The target is a DUF2087 domain-containing protein from Ruminococcus, possibly a single domain of it. Its site is a mostly helical surface, where a nonpolar patch lies beside charged side chains, and the binder is a nanobody. All structures and binding effects described here are predicted by computation, not measured in a laboratory.

Target sequence: MTDEKYIRKAENFYDKGKLISYPNKVPVRMIVLKRIAEKFEYGRKYTEKEVNRIIAEQILFSDVALIRRELYQNRFINRLPDCSEYWRE

Starting nanobody: EVQLVESGGGLVQPGGSLRLSCAASGFFIYINNMSWVRQAPGKGLEWVSYINWINDRTNYADSVKGRFTISRDNSKNTLYLQMNSLRAEDTASYYCARDRGGPFDPDVWGQGTLVTVSS

Co-folded model of the target and the binder:
């Protein structure tokens, strides 16, 4: 599968630079998650509130927790078990 | 597990060509920036080439411009370096690397493949 097809398909999920819905296909999901992950700095620790704010700035739907969970499960970010600290990986 | 495995190195005469391959596993190259880096015997690391995942923009060190070409095949999860017009000073171990955010900010490395350019 070509990455140009998936990058072009991912653009259909954006309006004015913000994600309007979370895609169903895994290759497209990885693209949108990576774009959100790029808003996090390497070497910096974040609170969950800060993580939520960064995600909320990138999306036009309400389910910030979905995106935070997907970023963690796909290893774009990591966290302590008690969620007191997050960081970009 | 995340791995990069380089291949394609060997002995070649000056003016010759080689194509290096780098197979990635445990992650997708289509959403990552990738680099080639080399280390000549007894020398430090030298960044060689870089490809951006979003727009496929490529950059090259001045020492290799016009002679080397970085490319990738996302369907095979493989990065390539085509090396033409090889010179003795290109002799080095060549490494591919996953690059986090800019030219030469690597977080994953391969084992390297040796290229020897000698008459």

Residues are numbered sequentially along each chain, not by an antibody scheme. In the starting design, Tyr30 and Ile31 of CDR1 lie against a stretch of the target that includes Pro27, Met30 and Ile31. Trp53 of CDR2 reaches the target's Lys34 and Glu38, Arg100 of CDR3 rests on its Tyr42, and framework residues Arg72 and Asn74 meet its Asp3. Each candidate is made from the working design, the best so far, and compared with it.

The first candidate, R100Y, is predicted to diminish binding. Arg100 lies against the target's Tyr42, whereas the tyrosine variant cannot be placed on the target with confidence. A rigid ring may be a poor substitute for a long, flexible, positive side chain.

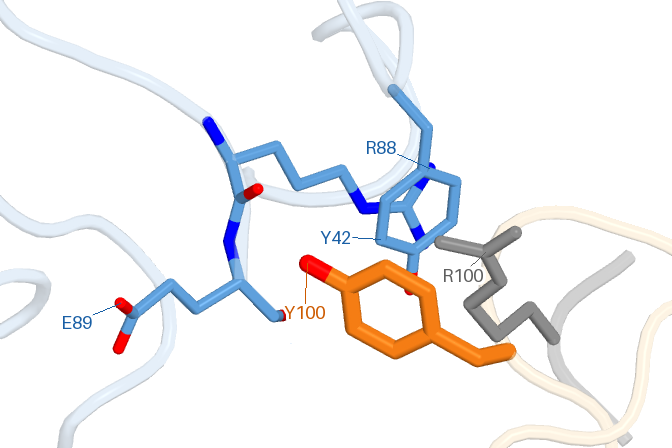
R100Y laid onto the earlier pose near the target's Tyr42, Arg88 and Glu89, with the old side chain gray, the new one orange and target residues blue. Each close-up shows one of several predicted models, with close polar atoms joined by dashes; only those that persist from model to model count as bonds in the text.

R100Q also comes out behind in the prediction, again without a reliable pose. Glutamine is flexible and polar, but shorter and uncharged, so arginine's reach or charge may matter beside the target's Tyr42.

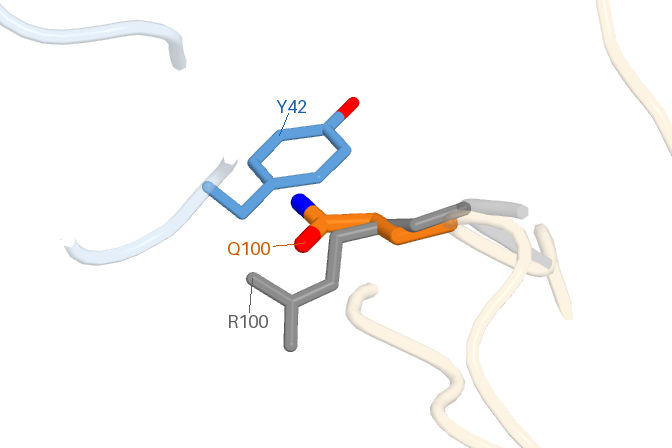
R100Q laid onto the earlier pose beside the target's Tyr42.

Together, N32W and W53E are expected to reduce affinity, and the binding geometry becomes uncertain. The binder's Asn32 only grazes the target's Lys34, but Trp53 covers the target's Ile31, Lys34 and Glu38 and hydrogen-bonds to the last. Glutamate would replace that broad ring with a negative charge near Glu38, although added bulk at position 32 could also be responsible.

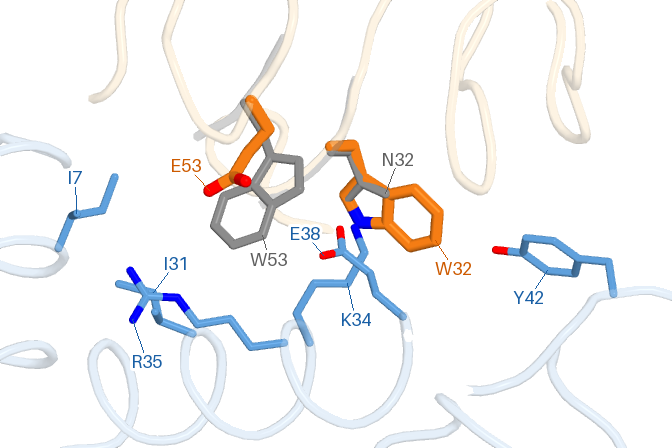
W53E and N32W laid onto the earlier pose among the target's Ile31, Lys34, Arg35 and Glu38.

The combination of F28W, Y30L and I54D is predicted to boost binding. Phe28 has no consistent contact, whereas Trp28 lies across the target's nonpolar Val26, Pro27 and Met30. Leu30 keeps Tyr30's packing against the target's Pro27 and Ile31, giving up the Asp3 contact and a hydrogen bond to the Pro27 backbone. In CDR2, the scarcely engaged Ile54 becomes an aspartate that forms a salt bridge with the target's Arg35, though close to the like charge of Glu38. Both the new packing and the charge pair could help, and all three mutations enter the working design.

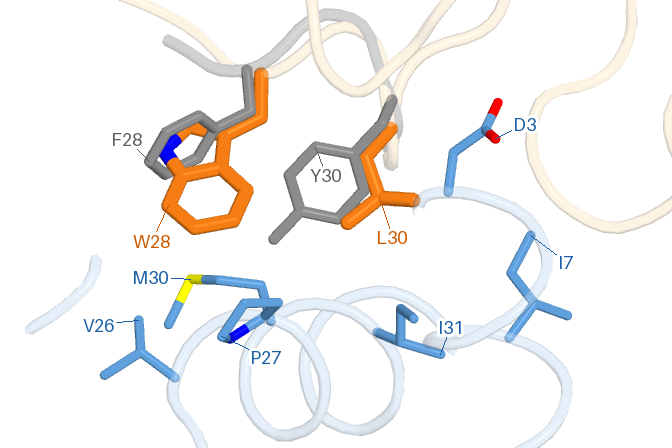
Y30L and F28W beside the target's Val26, Pro27, Met30 and Ile31.

With D54G, affinity is expected to fall. Glycine loses the salt bridge to the target's Arg35 and only brushes its Ile7. The charge pair appears to be worth more than any repulsion from Glu38, although glycine may also loosen the loop.

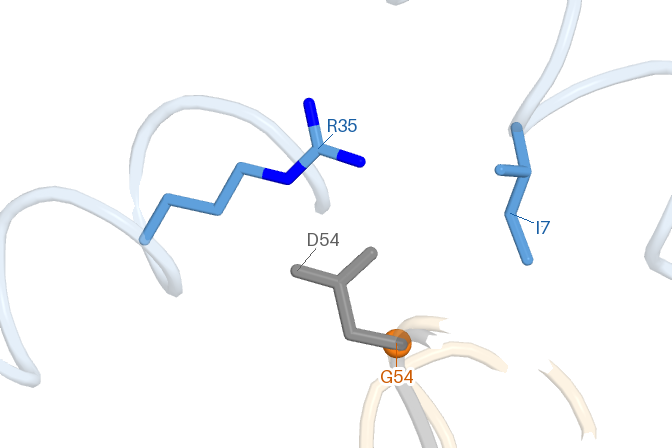
D54G near the target's Ile7 and Arg35.

A candidate carrying D56A and D99L comes out ahead in the prediction. The binder's Asp56 sits near the target's negatively charged Glu4, and alanine packs against that residue without the repulsion. Elsewhere, Trp53 gains contact with the target's Ile7, and Arg72 forms a salt bridge with Glu4. Position 99 in CDR3 has no lasting target contact before or after, so charge relief is the more visible explanation, though the two effects are not separated. Both mutations are carried forward.

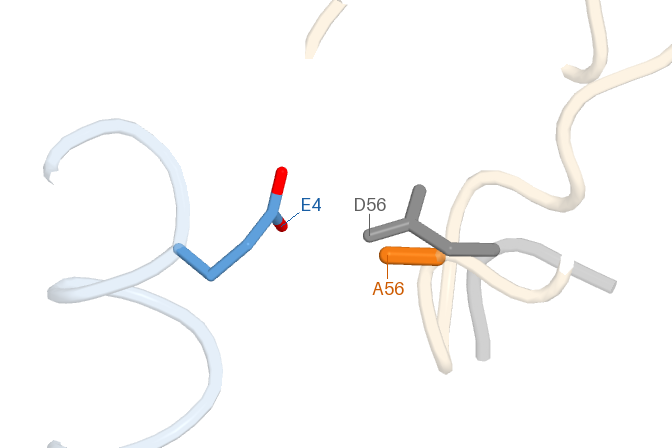
D56A beside the target's Glu4.

W53M is predicted to diminish binding sharply, leaving no dependable pose. Trp53 spans the target's Ile7, Ile31, Lys34, Arg35 and Glu38, with a hydrogen bond to Glu38. Methionine is hydrophobic but has neither the flat surface nor the ring NH, suggesting that nonpolar character alone is insufficient here.

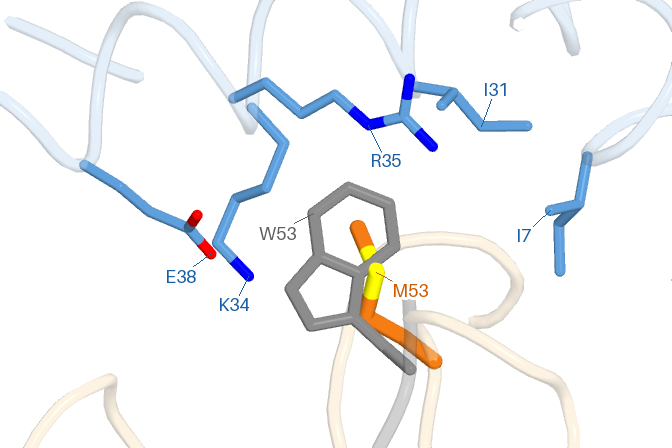
W53M among the target's Ile7, Ile31, Lys34, Arg35 and Glu38.

Combining N32G, D54Y and R100V puts the candidate far behind in the prediction, with its placement unresolved. The mutations remove a light touch on the target's Lys34, the negative partner for its Arg35 and the long side chain on its Tyr42. The latter two changes resemble earlier single mutations that fared poorly, but their shares here are unknown.

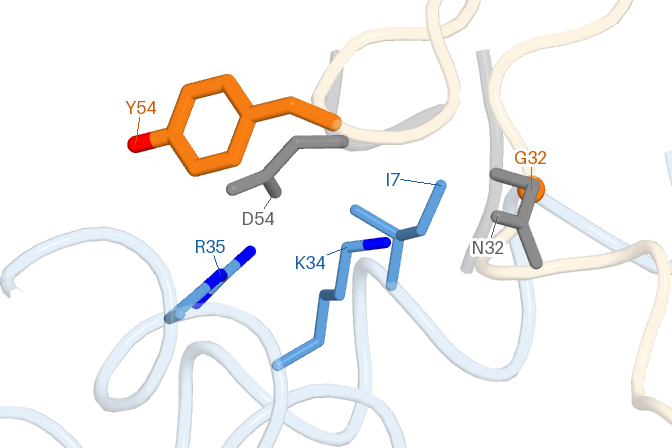
D54Y and N32G near the target's Ile7, Lys34 and Arg35.

L30P with A56G is expected to reduce affinity greatly, and no clear pose emerges. In the working design, Leu30 touches the target's Tyr6, Pro27 and Ile31, while Ala56 touches its Glu4. Proline restricts the backbone and glycine frees it, so either could disturb a loop as well as remove packing.

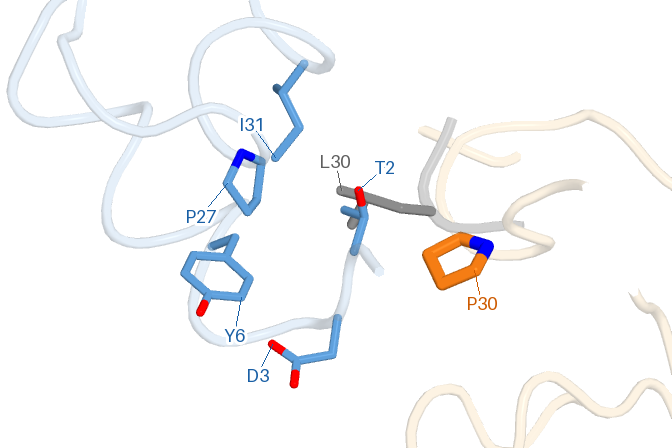
L30P near the target's Tyr6, Pro27 and Ile31.

For I31W, A56R and R100Y together, the prediction is much weaker binding and an uncertain orientation. The binder's Ile31 nestles among the target's Met30, Ile31, Lys34 and Phe76, and its backbone hydrogen-bonds to Lys34. Tryptophan may be too large for this space. Arg56 could in principle pair with the target's Glu4, but any benefit is hidden in a candidate that also includes the unfavorable R100Y.

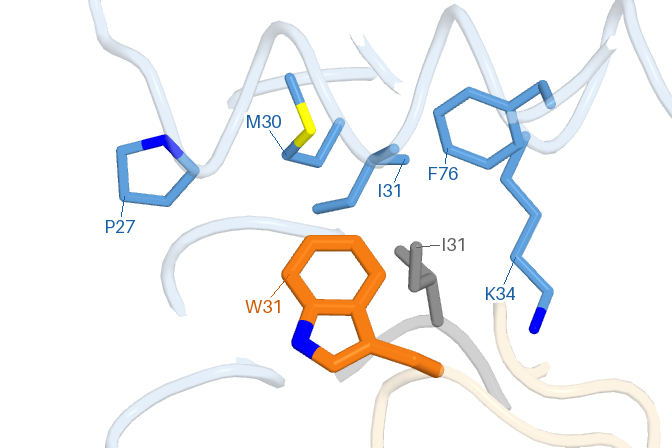
I31W among the target's Pro27, Met30, Ile31, Lys34 and Phe76.

The pair N32D and R100K falls far behind in the prediction. Asp32 turns a glancing contact with the target's Lys34 into a salt bridge, and Lys100 still rests against its Tyr42, so the contacts do not explain the loss. Lysine lacks arginine's flat guanidinium group, and aspartate may be costly to strip of water, but neither cause is established.

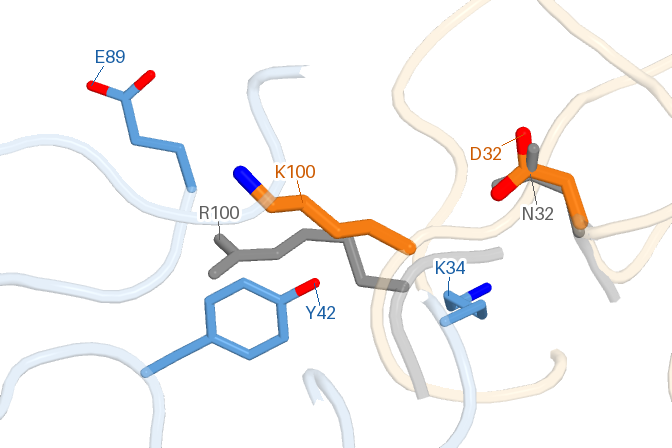
R100K and N32D with the target's Lys34, Tyr42 and Glu89.

L30F, I31L and D54M are together predicted to diminish binding severely, with no trustworthy pose. The CDR1 mutations stay hydrophobic but reshape the side chains that fit around the target's Ile31. Methionine also removes the charge facing its Arg35, so the result cannot be assigned to shape alone.

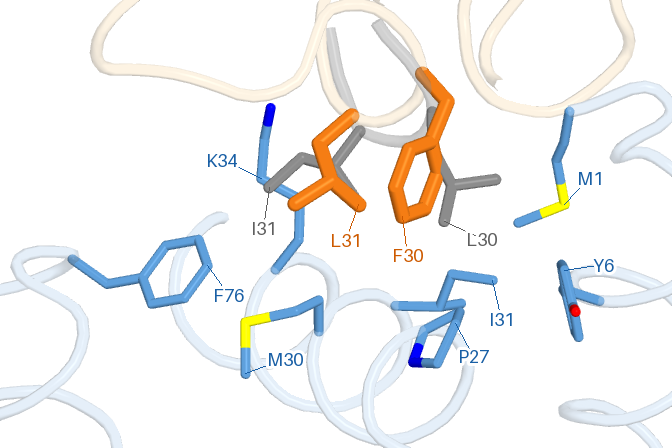
I31L and L30F near the target's Tyr6, Pro27, Met30, Ile31 and Phe76.

On its own, D54L is expected to reduce affinity. Leucine makes only marginal contact with the target's Ile7 and cannot pair with Arg35. Since glycine and leucine both fall short despite their different sizes, the missing negative charge is the likely common cause.

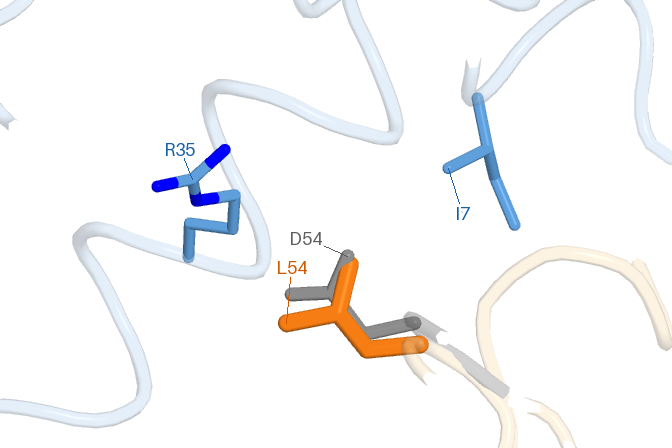
D54L near the target's Ile7 and Arg35.

The candidate with W28H, L30Y and R100G comes out far behind in the prediction and has no well-defined pose. Histidine offers the target's Val26, Pro27 and Met30 a smaller, more polar ring, and glycine leaves no side chain for its Tyr42. Tyr30 is accommodated in the starting design, so this result says little about that reversion alone.

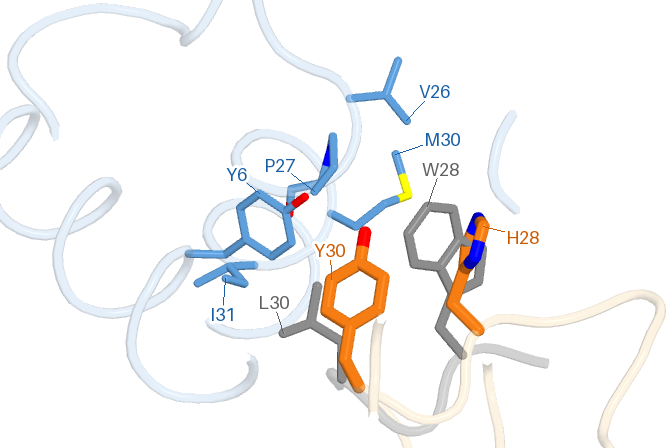
L30Y and W28H beside the target's Tyr6, Val26, Pro27, Met30 and Ile31.

I51Q is expected to enhance affinity. Neither isoleucine nor glutamine at this CDR2 position makes steady contact with the target, and the binder actually loses Leu30's contact with the target's Tyr6 and Arg72's salt bridge to its Glu4. The contacts do not account for the gain, which may reflect a change in how the loop is supported. Gln51 joins the working design.

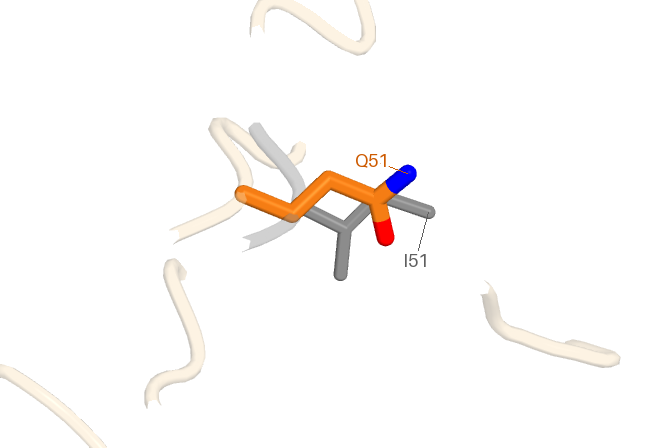
I51Q, with no target residue close enough to be drawn.

Introducing W28P, D54I and G101R is predicted to diminish binding substantially, and the complex is no longer modelled with confidence. The binder loses both the ring covering the target's Val26, Pro27 and Met30 and the partner for its Arg35. Gly101 has no regular target contact, but arginine there could alter CDR3 next to Arg100. Any of these might contribute.

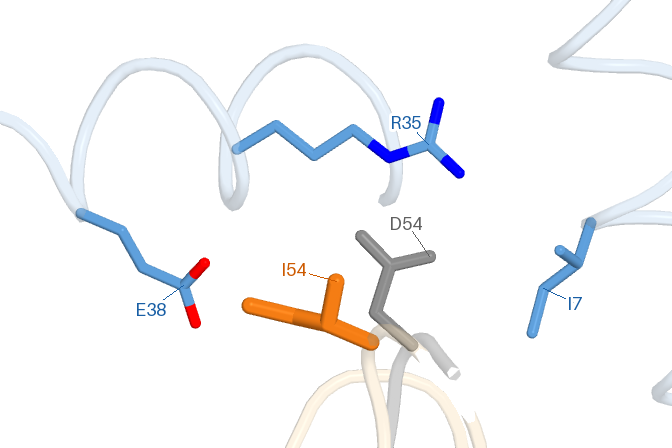
D54I laid onto the earlier pose near the target's Ile7, Arg35 and Glu38.

The best design overall carries F28W, Y30L, I51Q, I54D, D56A and D99L. It comes out far ahead of the starting nanobody in the prediction, and its interface is modelled with confidence.

Final nanobody: EVQLVESGGGLVQPGGSLRLSCAASGFWILINNMSWVRQAPGKGLEWVSYQNWDNARTNYADSVKGRFTISRDNSKNTLYLQMNSLRAEDTASYYCARLRGGPFDPDVWGQGTLVTVSS

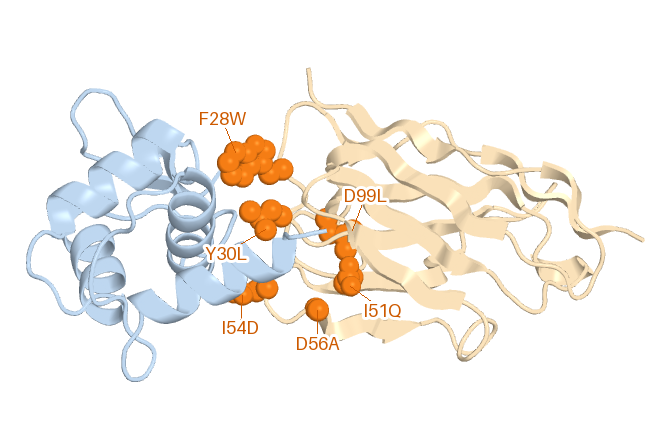
The final complex, with the target pale blue, the binder pale orange and side chains that differ from the start shown as orange spheres.

For this target, the predictions favor a nonpolar CDR1 surface: a large aromatic ring at position 28 over the target's Val26, Pro27 and Met30, leucine at 30 against its Ile7, Pro27 and Ile31, and isoleucine at 31 reaching its Met30, Ile31, Lys34 and Phe76. These preferences come from combined mutations, so they are less certain individually. Single mutations give firmer support to tryptophan at 53, which packs broadly and hydrogen-bonds to the target's Glu38, to aspartate at 54 facing its Arg35, and to arginine at 100 on its Tyr42. They also favor glutamine at 51, apparently for an indirect reason.

The predictions argue against replacing Trp53 or Arg100 and against an uncharged residue at 54. More tentatively, they disfavor a negative charge at 56 near the target's acidic N-terminal end, and proline or extra bulk within the CDR1 contact patch. An added salt bridge does not by itself ensure better predicted binding.